Scientist: How does a binder cover exposed hydrophobic side chains when they lie among charged ones that resist losing their water? That is the problem at this site on a bacterial DUF2442 domain-containing protein.

The target sequence is: MGTLTADLIPLAASVHCSDDELVVSLKDGRTISVPLAWFPRLAHAAQSARTNYEILGNGEGIHWPDLDEDISIIGLLAGRASVEYNQRGSRLSPAADR

The starting minibinder, 76 residues long, is: PSIADLRALLARLGRAIRKLRKKSPRSKELRLSRRFYRKWGRIIDAMEKGEIDEPPVFVYELLLRKIAKVEAAIAA

Colleague: The structures, and each change's effect on binding, are computed rather than measured. Every step is compared with the parent sequence, the best design up to that point.

Scientist: What does E54L do, in the binder's loop?

Colleague: It scores far below the parent sequence. The glutamate hydrogen-bonds to target S72, which leucine's side chain cannot do, and no reliable complex is predicted.

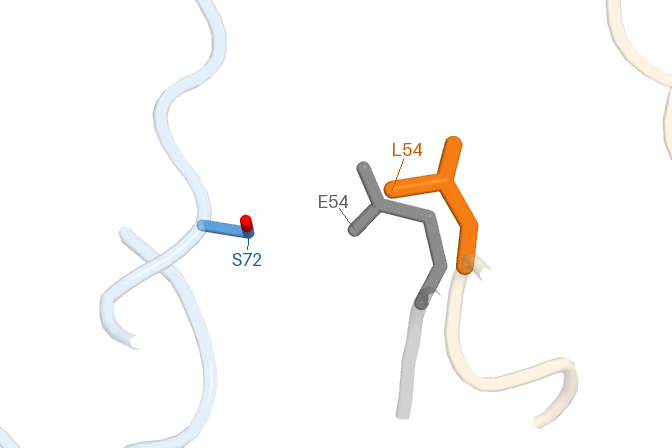
E54L beside target S72, with the old side chain gray, the new one orange and target residues blue. These views use one predicted model apiece and draw its polar contacts as dashes; the description keeps to bonds found in a majority of the models.

Scientist: And R65H, in the binder's third helix?

Colleague: That scores below the parent. Arginine forms a salt bridge with target E54 and rests against target L56. Histidine hydrogen-bonds to that glutamate instead, probably a poorer substitute, even though binder K39 gains a salt bridge to target D70.

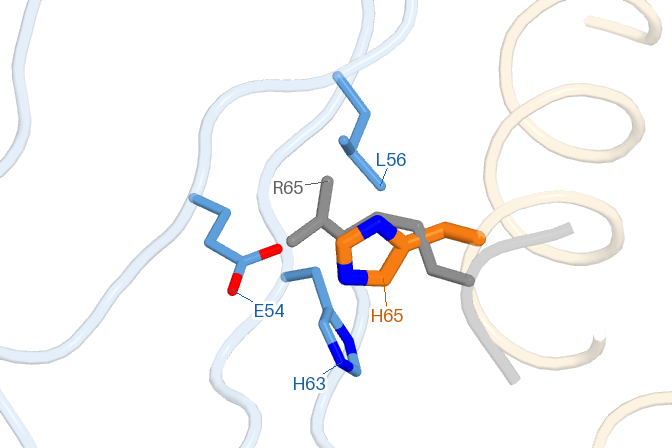
R65H with target E54, L56 and H63.

Scientist: What about E61L, in the same helix?

Colleague: It scores above the parent and is carried forward. A hydrogen bond to the backbone of target G57 gives way to contact with target L56, and binder F58 now reaches target I62. The added hydrophobic contact plausibly outweighs the lost bond.

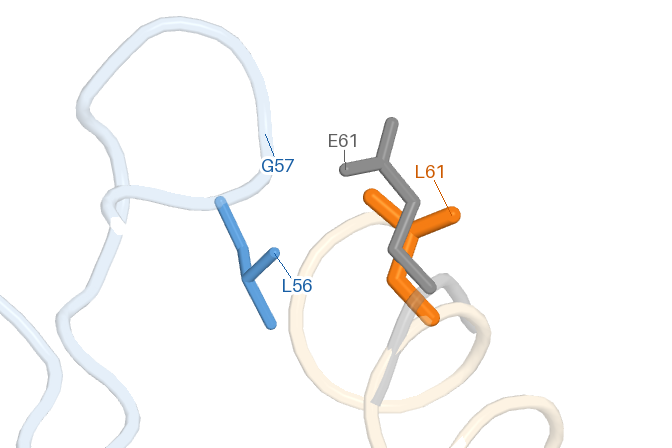
E61L near target L56 and G57.

Scientist: How does F58D fare, a turn earlier?

Colleague: Far below the parent sequence, with no dependable binding arrangement. F58 lies against target L56, G61, I62, D70, I71 and S72, and makes a backbone hydrogen bond with target E60. Aspartate would leave that surface uncovered and bring negative charge near acidic residues.

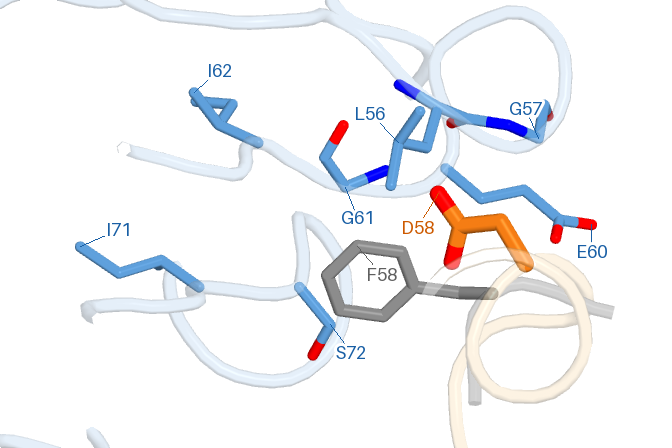
F58D laid onto the earlier design's pose, with target L56, I62, I71 and S72.

Scientist: What happens with K66H, further along that helix?

Colleague: It scores far below the parent, and its placement becomes uncertain. Lysine pairs with target D68, a salt bridge that the shorter, mostly neutral histidine is unlikely to maintain.

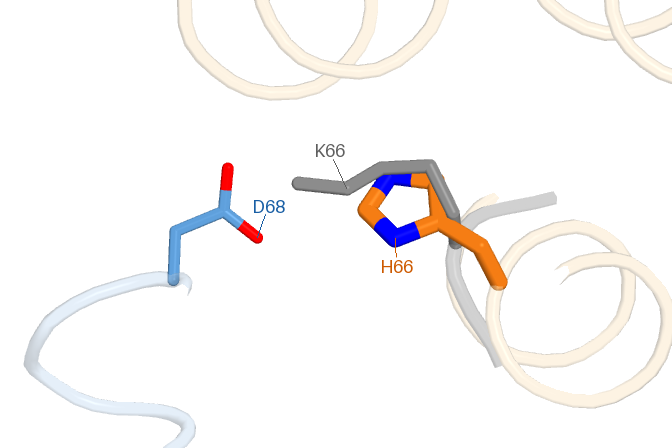
K66H beside target D68.

Scientist: And next door, R65F?

Colleague: This step also lands far below the parent, without a trustworthy complex. A ring might replace arginine's contact with target L56, but it has no charge to offer target E54.

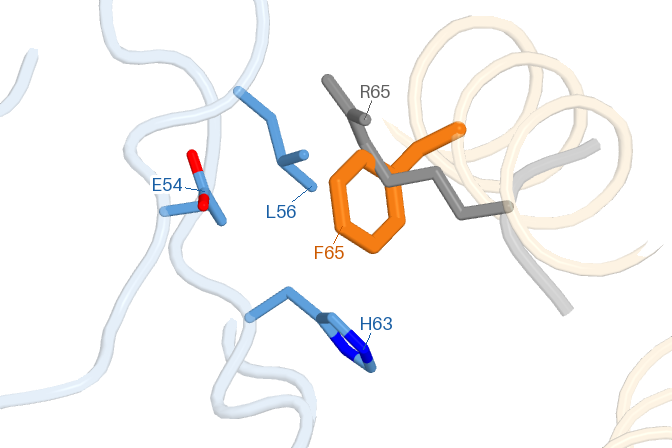
R65F with target E54, L56 and H63.

Scientist: Back in the binder's loop, what does E54S do?

Colleague: Serine scores far below the parent, and no clear docking emerges. In this parent, binder E54 both hydrogen-bonds to target S72 and pairs with target R80. Serine is polar, but presumably lacks the necessary reach and charge.

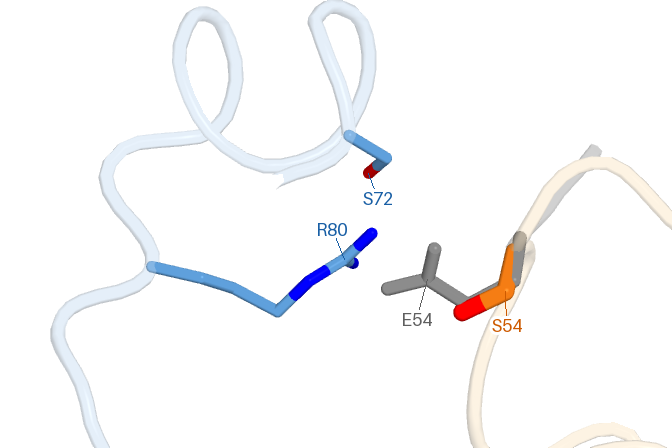
E54S near target S72 and R80.

Scientist: What about L61V, in the third helix?

Colleague: It falls far below the parent sequence. Both side chains touch target L56, while binder P55 loses contact with target S72. That small difference doesn't explain so large a drop.

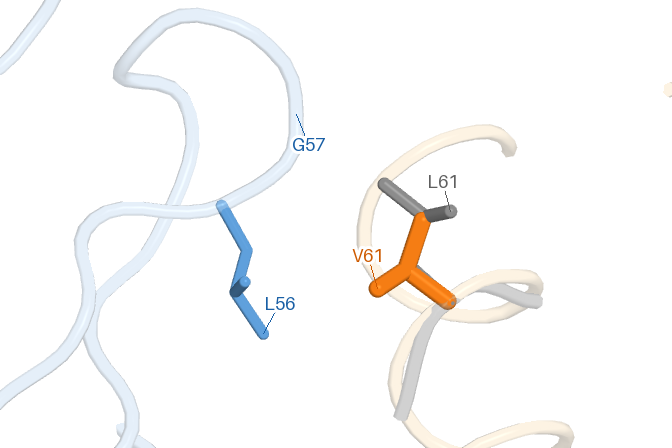
L61V with target L56 and G57.

Scientist: And L62W, beside it?

Colleague: Tryptophan scores far below leucine, leaving the binder without a reliable position. L62 sits against target H63 and D70, where the much larger ring may not fit.

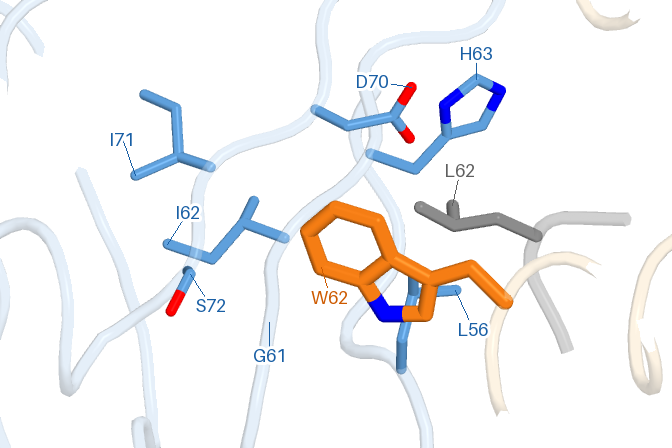
L62W among target residues including L56, H63 and D70.

Scientist: How does P55E do, in the loop?

Colleague: It comes out far below the parent, with no convincing complex. Proline touches target E60 and S72. Glutamate may both loosen the loop and repel target E60.

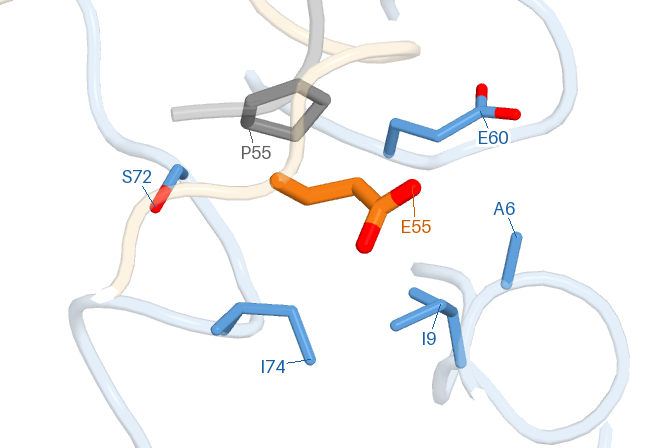
P55E with target E60, S72 and I74.

Scientist: And the shorter acid, P55D?

Colleague: That too scores far below the parent. Aspartate meets target I74 in place of E60 and S72. Binder V57 picks up target E60, but binder F58 loses its backbone bond there and its contact with target I62, and binder L62 leaves target H63. Proline may therefore help position the following helix.

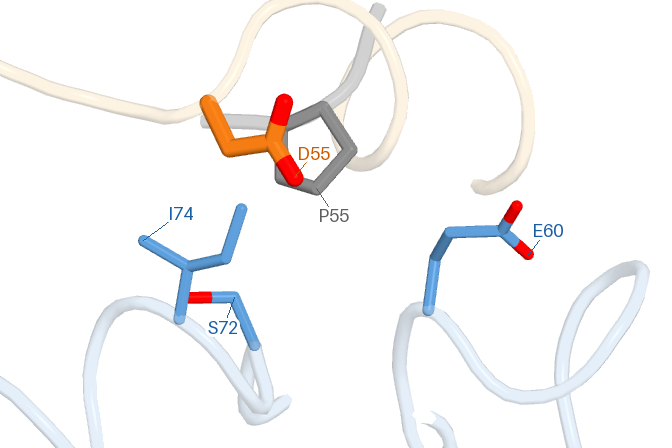
P55D with target E60, S72 and I74.

Scientist: What does E54H do in that loop?

Colleague: It puts the design far below the parent, with its docking unresolved. Histidine could in principle hydrogen-bond to target S72, but cannot replace the salt bridge to target R80.

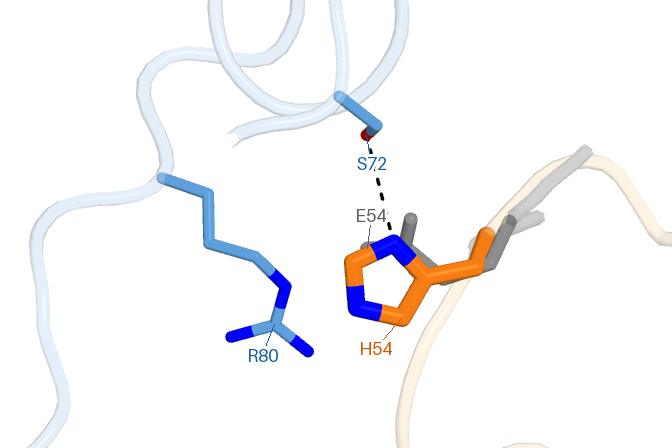
E54H near target S72 and R80.

Scientist: What about L32N, in the binder's second helix?

Colleague: This scores above the parent and becomes the new parent sequence. Leucine only grazes target D68, whereas asparagine hydrogen-bonds to target R41 and D68, so an amide seems better suited to this charged patch. Binder R35 also gains contact with target R41 and the D68 backbone. In exchange, binder E29 comes near the like-charged D68, and binder I52, P55 and F58 lose contact with target R80, S72 and D70, respectively.

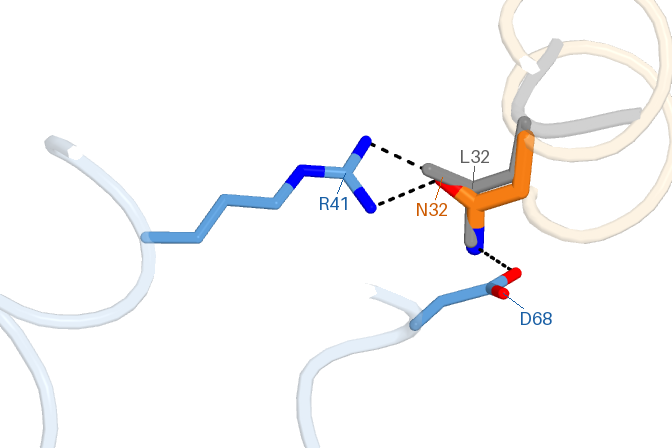
L32N with target R41 and D68, the old binder laid onto the new pose.

Scientist: Returning to the third helix, how does F58Q fare?

Colleague: It scores far below the parent, and no credible arrangement is predicted. Glutamine is neutral, which suggests that losing the ring against target L56, G61 and I71 is costly even without added charge.

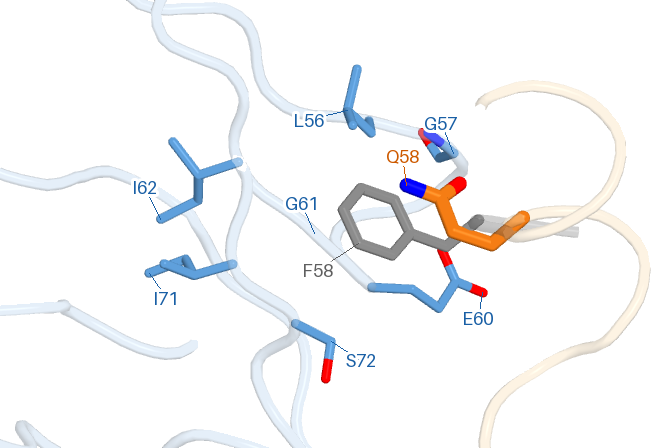
F58Q with target L56, G61, I71 and S72.

Scientist: And F58K?

Colleague: Again far below the parent sequence. The binder docks differently, with lysine forming salt bridges to target D68 and D70 while close to the positive target R41. Those pairings apparently cannot replace the ring's fit against the strands.

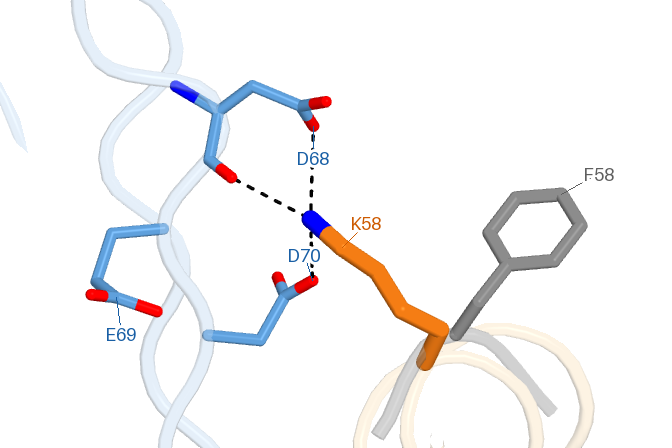
F58K with target D68, E69 and D70, the old binder laid onto the new pose.

Scientist: What does E29Q do, in the second helix?

Colleague: It scores below the parent. Glutamine removes a negative charge near target D68 but finds no lasting partner, and binder R35 loses its bond to the D68 backbone. That loss may outweigh any relief from repulsion.

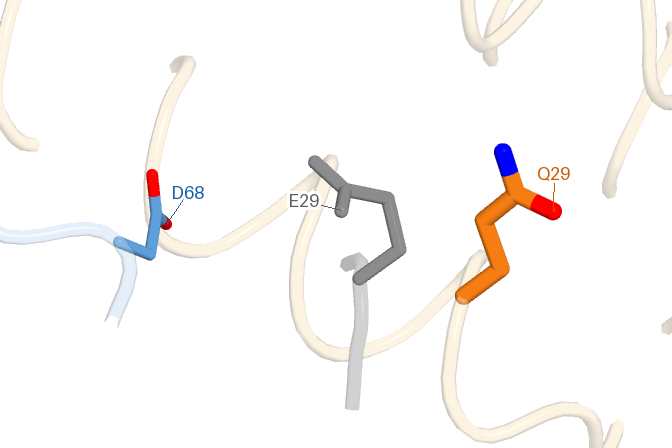
E29Q beside target D68.

Scientist: And W40Y, in that same helix?

Colleague: Tyrosine scores above the parent, and the change is kept. Both rings lie against target D70, but tyrosine adds a hydrogen bond to it, and binder K39 gains a salt bridge there. The carboxylate's extra polar partners probably explain the gain.

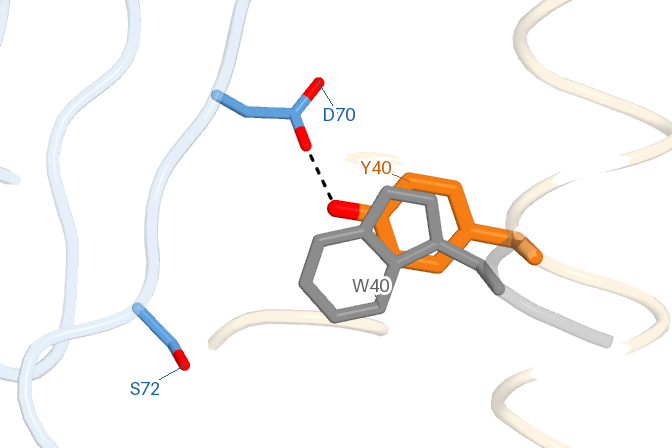
W40Y with target D70 and S72.

Scientist: What about the nearby R35D?

Colleague: The result is below the parent sequence. Although close to target R41, arginine pairs with target E69 and E84 and bonds to the D68 backbone. Aspartate keeps no stable contact, and binder N32 and K39 lose hydrogen bonds to target R41 and D70, respectively. The acidic neighbors seem to matter more here than R41's charge.

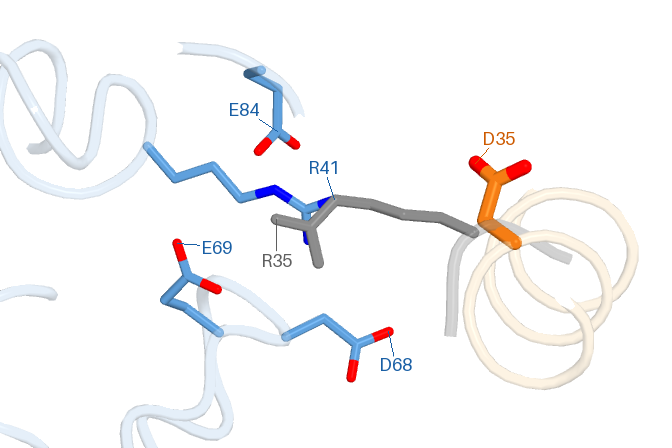
R35D with target R41, D68, E69 and E84.

Scientist: How does R65Q do, in the third helix?

Colleague: It scores far below the parent. Glutamine gives up the salt bridge to target E54 and merely brushes target L56 and H63. Binder L62 gains contact with L56, but binder P55 leaves target E60, and binder F58 loses its E60 backbone bond and its contact with target I62. The disturbance appears to spread along the helix.

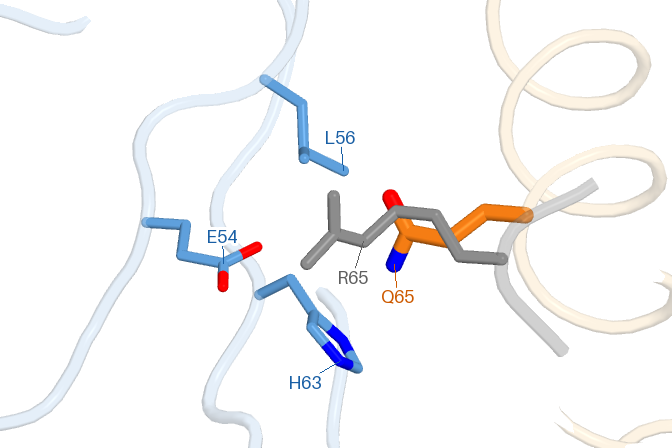
R65Q with target E54, L56 and H63.

Scientist: Which design comes out best overall?

Colleague: The one carrying E61L, L32N and W40Y, which scores far above the start and has a confidently predicted interface.

Its sequence is: PSIADLRALLARLGRAIRKLRKKSPRSKELRNSRRFYRKYGRIIDAMEKGEIDEPPVFVYLLLLRKIAKVEAAIAA

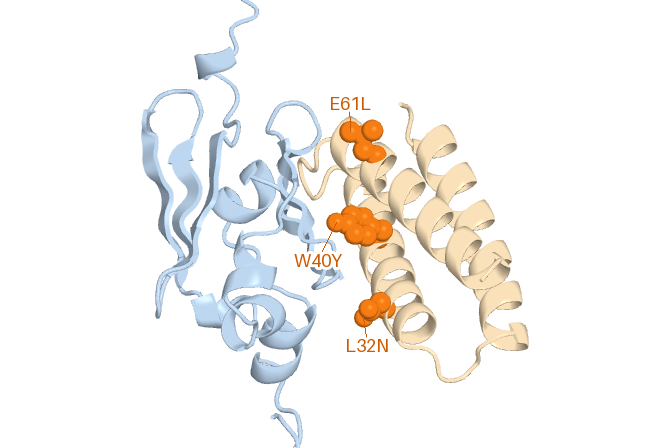
The final complex, with the target pale blue, the binder pale orange and side chains that differ from the start as orange spheres.

Scientist: So what does this target want from a binder?

Colleague: The predictions favor a hydrophobic center surrounded by matched polar groups. Binder F58 supplies a ring against target L56, G61, I62 and I71, with proline preferred at binder position 55 and leucines at 61 and 62, although L61 shows no steady target contact in the final model.

Around that center, they favor glutamate at binder 54 for target S72 and R80, and long positive side chains facing the acids: binder R65 for target E54, binder K66 for target D68, binder R35 for target E69 and E84, and binder K39, itself never varied, for target E69 and D70. Asparagine at binder 32 and tyrosine at 40 add hydrogen bonds to target R41 and D70, respectively.

In the binder, the predictions argue against polar or charged replacements at 58, acids at 35 or 55, valine at 61, tryptophan at 62, and removing the charge at 54, 65 or 66. They even prefer E29 to glutamine, so an apparent charge clash is best judged together with its neighbors.